An antibody at this site on the phage gp36-like protein from Sporomusaceae faced a mixed chemical problem. Acidic side chains, which are costly to pull out of water, lay among lysines, hydrophobic residues and backbone groups on a surface of helices and loops. All structures and outcomes below were predicted by computation, not measured, and real binding may differ.

Target sequence: MIYCFIDDIRDELLKKLVTEDDLQEAGNEIDDLARSLNVNPAKIPNPAPNTVKKLAAALTLTITARNSSLMNASGDGEDAYEKKRQVWAKEVDRLSRMITPELLLGGNPPEKRRFPMTVEMKRA

Starting antibody Fv: VH: EVQLVESGGGLVQPGGSLRLSCAASGFTLSKYTMNWVRQAPGKGLEWVSYIKSRGGTTYYADSVKGRFTISRDNAKNSLYLQMNSLRAEDTAVYYCARNQMEYSKGPAFGHWGQGTLVTVSS VL: DIQLTQSPSSLSASVGDRVTITCQASQDIDDALNWYQQKPGKAPKLLIYDATTLHTGVPSRFSGSGSGTDFTFTISSLQPEDIATYYCQQGDDNEVLTFGGGTKVEIK

Numbering ran sequentially along each chain rather than by an antibody scheme. Each candidate was compared with its parent, the best design up to that point.

## Candidate 1

Swapping heavy-chain S to V at position 30 and S to N at position 53 was predicted to reduce affinity sharply. The model could not place the candidate reliably. In the parent, heavy-chain S30 in CDR-H1 only grazed target T19, while S53 in CDR-H2 hydrogen-bonded to the side chain and backbone of target D21. Disturbing that close polar fit seemed the likelier cause, though the swaps were not separated.

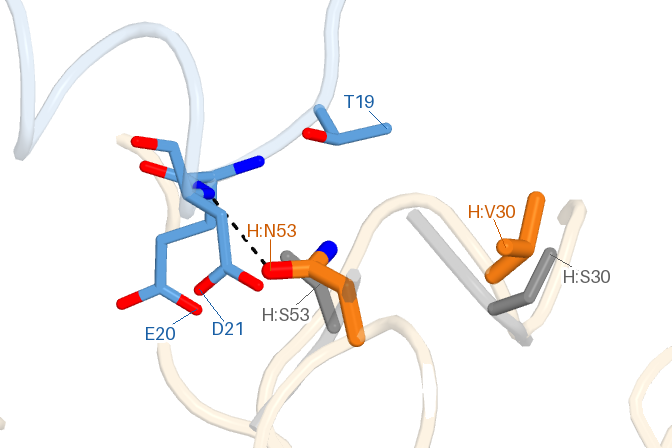
Heavy-chain S30V and S53N near target T19, E20 and D21, with old side chains gray, new ones orange and target residues blue. In every panel, a dashed line is a polar contact in that particular model; the text counts only contacts that most of the models share.

## Candidate 2

Heavy-chain N to Y at position 99 and S to R at position 104, both in CDR-H3, left predicted binding about as it was. Heavy-chain Y99 gave up the asparagine's hydrogen bond to target E20, and heavy-chain M101 lost its packing on target T19. Heavy-chain R104 traded a hydrogen bond to target N46 for packing on target M1, Y3 and N46 and bonds to the backbone of I2, I44 and P45. Gains and losses may have cancelled.

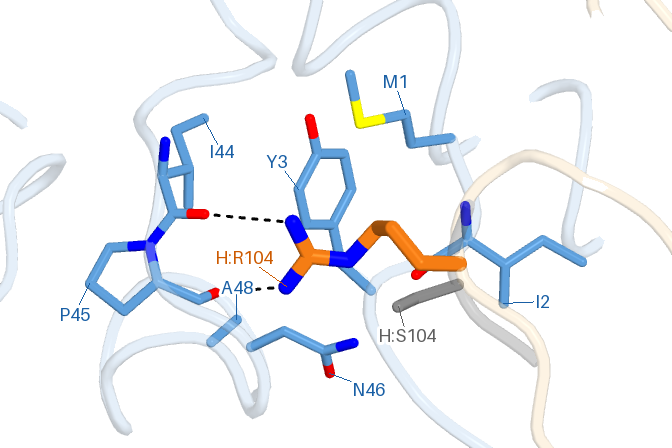
Heavy-chain S104R among target M1, I2, Y3, I44, P45 and N46.

## Candidate 3

For heavy-chain Y to R at position 32 with K to R at position 52, the predicted verdict was strongly destabilizing for binding. No dependable pose emerged. Heavy-chain Y32 had scarcely met target E20, while K52 had packed on target D21 and hydrogen-bonded to Q24. Positive charge evidently did not guarantee a fit beside these acids, but neither arginine could be singled out.

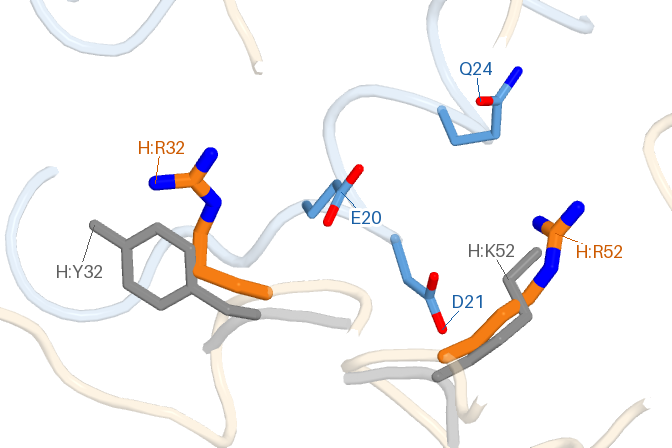
Heavy-chain Y32R and K52R near target E20, D21 and Q24.

## Candidate 4

With heavy-chain K to R at position 31, predicted affinity rose. The lysine had hydrogen-bonded to the backbone of target K16. The arginine kept that bond, the packing on target T19 and the main-chain bond to E20, and added packing on target K16 and bonds to the backbone of K15 and V18. Its branched guanidinium group probably suited the carbonyls exposed at this helix end better than a single amine. This candidate became the parent.

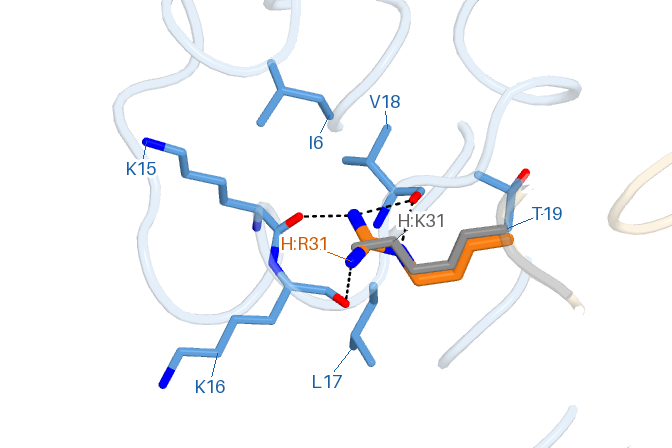
Heavy-chain K31R beside target K15, K16, V18 and T19.

## Candidate 5

The candidate with heavy-chain M to I at position 101 was a worse predicted binder than the parent. The methionine had packed on target I6, T19, E20 and L23. Isoleucine lost T19, and heavy-chain K52 lost its bond to target Q24. A long, flexible side chain may have filled this partly hydrophobic patch better than a shorter, branched one.

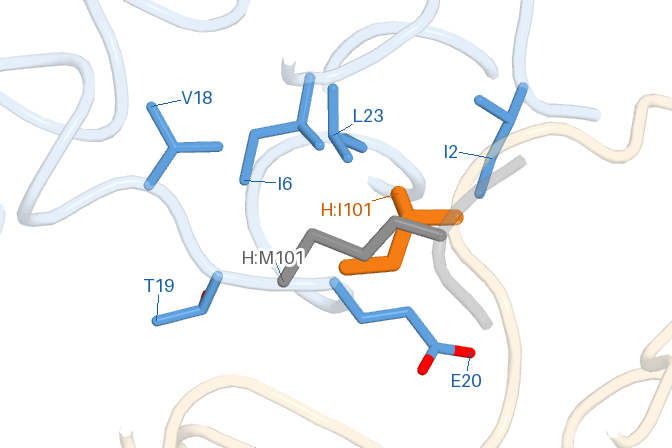
Heavy-chain M101I against target I6, T19, E20 and L23.

## Candidate 6

Heavy-chain S to Q at position 30 with Y to F at position 32 was an affinity-neutral change in the model. Old and new residues alike only brushed the target, at T19 and E20 respectively. Heavy-chain R54 shifted its packing from target D21 to T19. The tyrosine hydroxyl appeared dispensable with the ring retained.

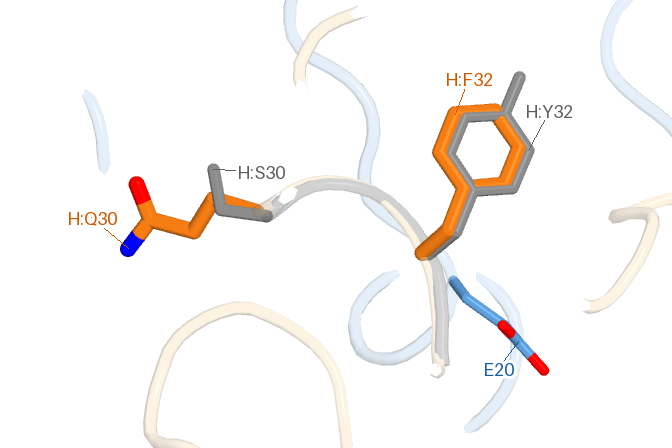
Heavy-chain S30Q and Y32F with target E20.

## Candidate 7

Heavy-chain S to T at position 30 and T to Y at position 33 left modelled binding essentially unchanged. Position 30 remained peripheral. Heavy-chain Y33 kept the main-chain bond to target E20 but lost the threonine's side-chain bond, instead packing on target E20, D21 and Q24 and bonding to D21. Heavy-chain S53 gained a main-chain bond to target D21, while K52 lost its contacts with target D21 and Q24. The ring seemed to replace interactions more than add them.

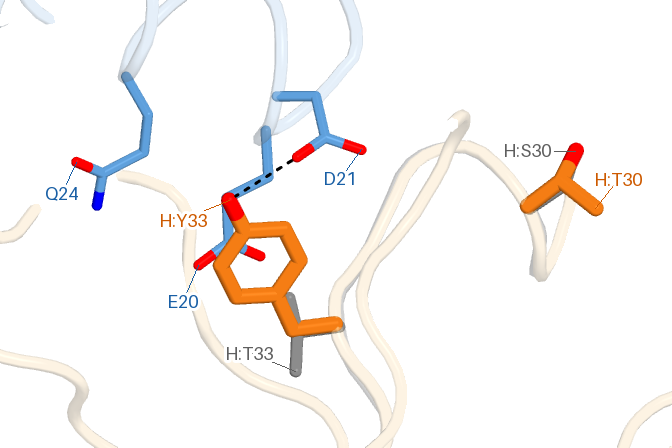
Heavy-chain S30T and T33Y near target E20, D21 and Q24.

## Candidate 8

For heavy-chain G to S at position 55 with K to R at position 105, the computed verdict was stabilizing for binding. Heavy-chain S55 kept the glycine's main-chain bond to target D21 and added another through its hydroxyl. Heavy-chain R105 still packed on target M1, and also packed on A42 and bonded to its backbone. Heavy-chain R54 gained packing on target T19. Either new hydrogen-bond donor could have helped, and both were carried forward.

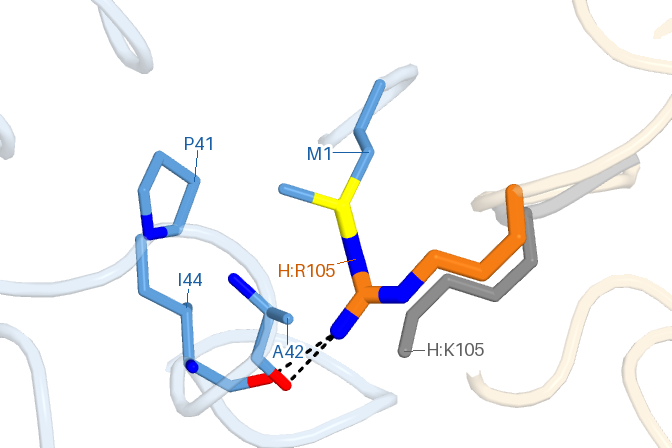
Heavy-chain K105R beside target M1, P41, A42 and I44.

## Candidate 9

With heavy-chain Q to T at position 100 and light-chain D to N at position 30, expected affinity increased. Before and after, these positions made only glancing contact with target E20 and A42 respectively. Heavy-chain E102 lost packing on target F5, and heavy-chain R105 on target A42, so the contacts did not explain the gain. Removing a negative charge near an acidic target was one possibility. Both swaps entered the parent.

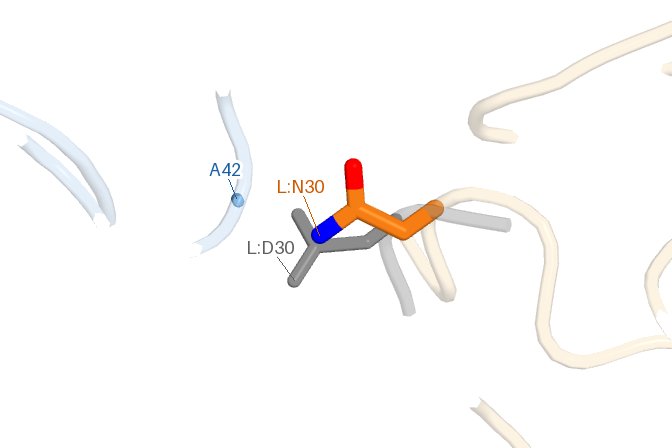
Light-chain D30N near target A42.

## Candidate 10

The candidate with light-chain D to S at position 31 was about as good a predicted binder as the parent. The CDR-L1 aspartate had grazed target N46, and the serine made no lasting contact. Light-chain D50 lost its bond to target N46, while heavy-chain S104 lost its side-chain bond to the target I2 backbone and gained packing on M1. This edge appeared to tolerate rearrangement.

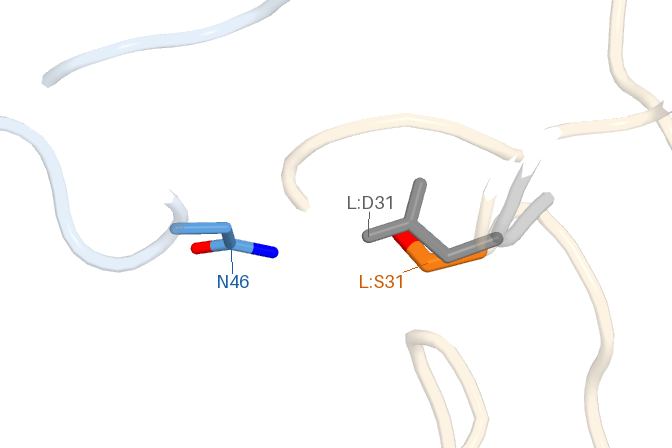
Light-chain D31S near target N46.

## Candidate 11

Heavy-chain R to V at position 31 with R to Y at position 105 was a strongly affinity-reducing change in the prediction. Heavy-chain V31 kept only the main-chain bond to target E20, losing the arginine's packing and its bonds to the target K15, K16 and V18 backbone. Heavy-chain Y105 still packed on target M1 and added N46. Light-chain D50 lost its bond to target N46, and heavy-chain R54 gained one to the target L17 backbone. Given candidate 4, position 31 was the likelier source of the drop.

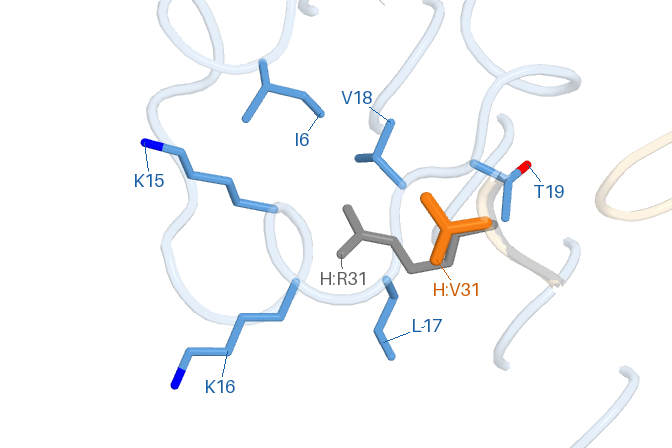
Heavy-chain R31V beside target K15, K16, V18 and T19.

## Candidate 12

Heavy-chain R to Y at position 54 and S to G at position 104 greatly weakened predicted binding. Heavy-chain Y54 packed on target T19, D21 and N67 but could not replace the salt bridge to D22. Heavy-chain G104 kept the main-chain bond to target I2 but lost the hydroxyl's bonds to target I2 and N46. Either polar loss could have mattered.

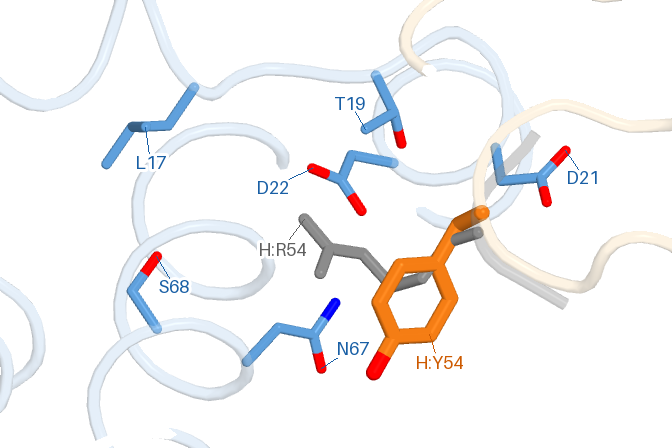
Heavy-chain R54Y near target T19, D21, D22 and N67.

## Candidate 13

For heavy-chain T to K at position 100 with M to S at position 101, the modelled verdict was destabilizing for binding. Neither new residue held a contact, so the methionine's packing on target I6, T19, E20 and L23 disappeared. Heavy-chain E102 regained packing on target F5 but sat near the like-charged D7. The lost packing offered an explanation consistent with candidate 5, although the lysine may have contributed.

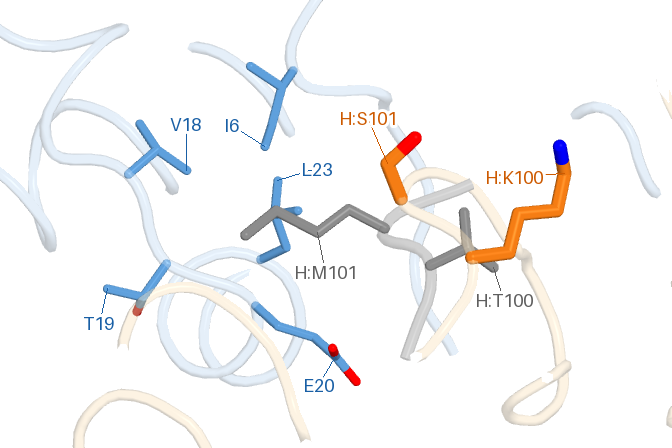
Heavy-chain T100K and M101S near target I6, T19, E20 and L23.

## Candidate 14

With heavy-chain S to D at position 104, predicted affinity fell. The aspartate kept the main-chain bond to target I2 and a bond to N46, but could not donate to the I2 backbone as the hydroxyl had. Light-chain D50 also lost its bond to target N46. Candidate 10 had lost the same bonds without a predicted penalty, so the added negative charge may have been the greater problem.

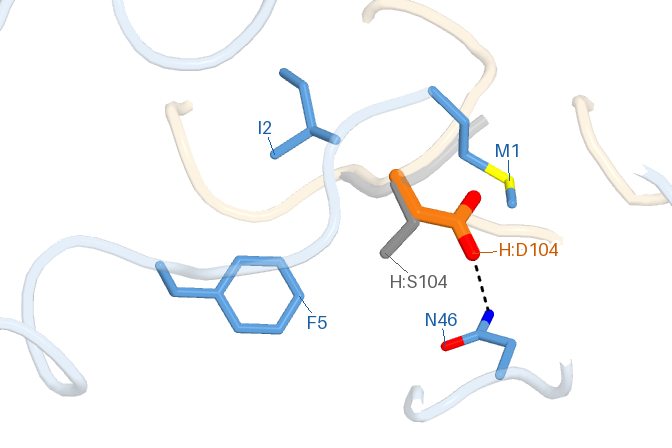
Heavy-chain S104D among target M1, I2, F5 and N46.

## Candidate 15

The candidate with light-chain N to F at position 30 roughly matched the parent as a predicted binder. The ring packed on target A42, which the asparagine had only skimmed, and light-chain D31 gained a bond to target N46. Packing on target M1 passed from heavy-chain R105 to S104, which lost its side-chain bond to the target I2 backbone. Extra hydrophobic contact here brought no evident net benefit.

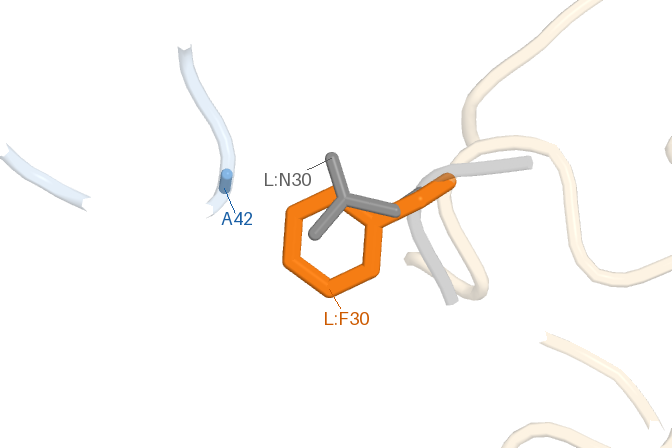
Light-chain N30F beside target A42.

## Candidate 16

Heavy-chain Y to L at position 32 with S to Q at position 53 was predicted to be strongly affinity-reducing. The model found no convincing pose. The swaps removed a ring that grazed target E20 and a hydroxyl bonded to target D21. Candidates 1 and 3 had likewise lacked a reliable pose after enlarging position 53 or removing the ring at 32, but neither change was ever tested alone.

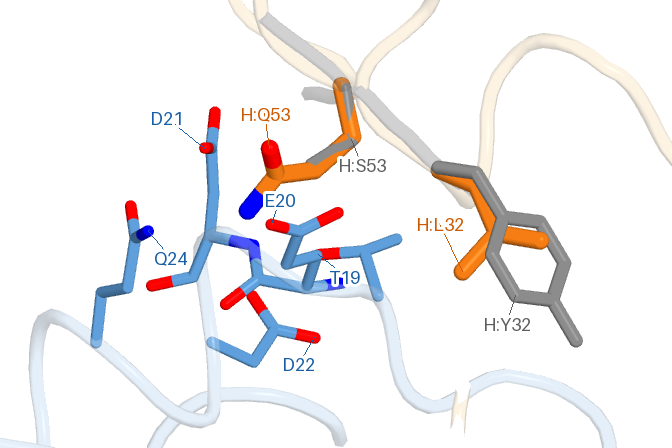
Heavy-chain Y32L and S53Q, laid onto the earlier design's pose, near target T19, E20, D21, D22 and Q24.

## What the predictions favored

Candidate 9 was the best design overall, with a confidently modelled interface and far better predicted binding than the start. It carried heavy-chain K to R at 31, G to S at 55, Q to T at 100 and K to R at 105, plus light-chain D to N at 30.

Final sequence: VH: EVQLVESGGGLVQPGGSLRLSCAASGFTLSRYTMNWVRQAPGKGLEWVSYIKSRSGTTYYADSVKGRFTISRDNAKNSLYLQMNSLRAEDTAVYYCARNTMEYSRGPAFGHWGQGTLVTVSS VL: DIQLTQSPSSLSASVGDRVTITCQASQDINDALNWYQQKPGKAPKLLIYDATTLHTGVPSRFSGSGSGTDFTFTISSLQPEDIATYYCQQGDDNEVLTFGGGTKVEIK

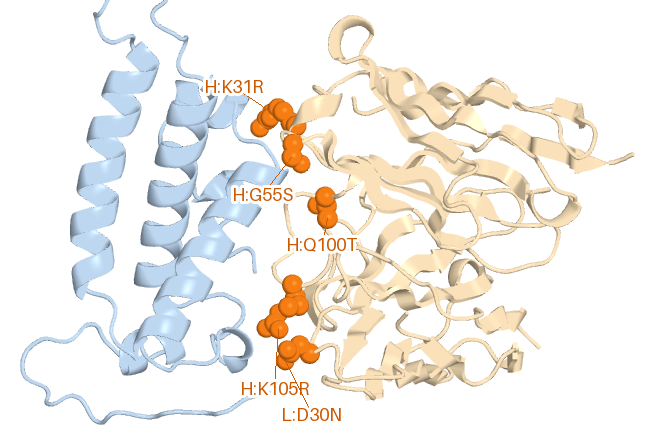
The final complex, with the target pale blue, the binder pale orange and side chains that differ from the start as orange spheres.

The predictions favored surrounding the target's acidic stretch with well-placed hydrogen-bond donors. Heavy-chain T33, N99 and Y103 served target E20, the small hydroxyls of heavy-chain S53 and S55 served target D21, and heavy-chain K52 and R54 formed salt bridges with target D21 and D22 respectively. The clearest single-swap evidence supported arginine at heavy-chain 31 for the backbone of target K15, K16 and V18, methionine at heavy-chain 101 for the patch around target I6 and L23, and serine over aspartate at heavy-chain 104, beside target I2 and N46. Heavy-chain 30 and light-chain 30 and 31 accepted some variation.

The predictions argued against a shorter side chain at heavy-chain 101 or an acid at 104. With less certainty, because the swaps came in pairs, they also disfavored losing the arginines at heavy-chain 31 and 54, enlarging 52 or 53, and removing the aromatic ring at 32.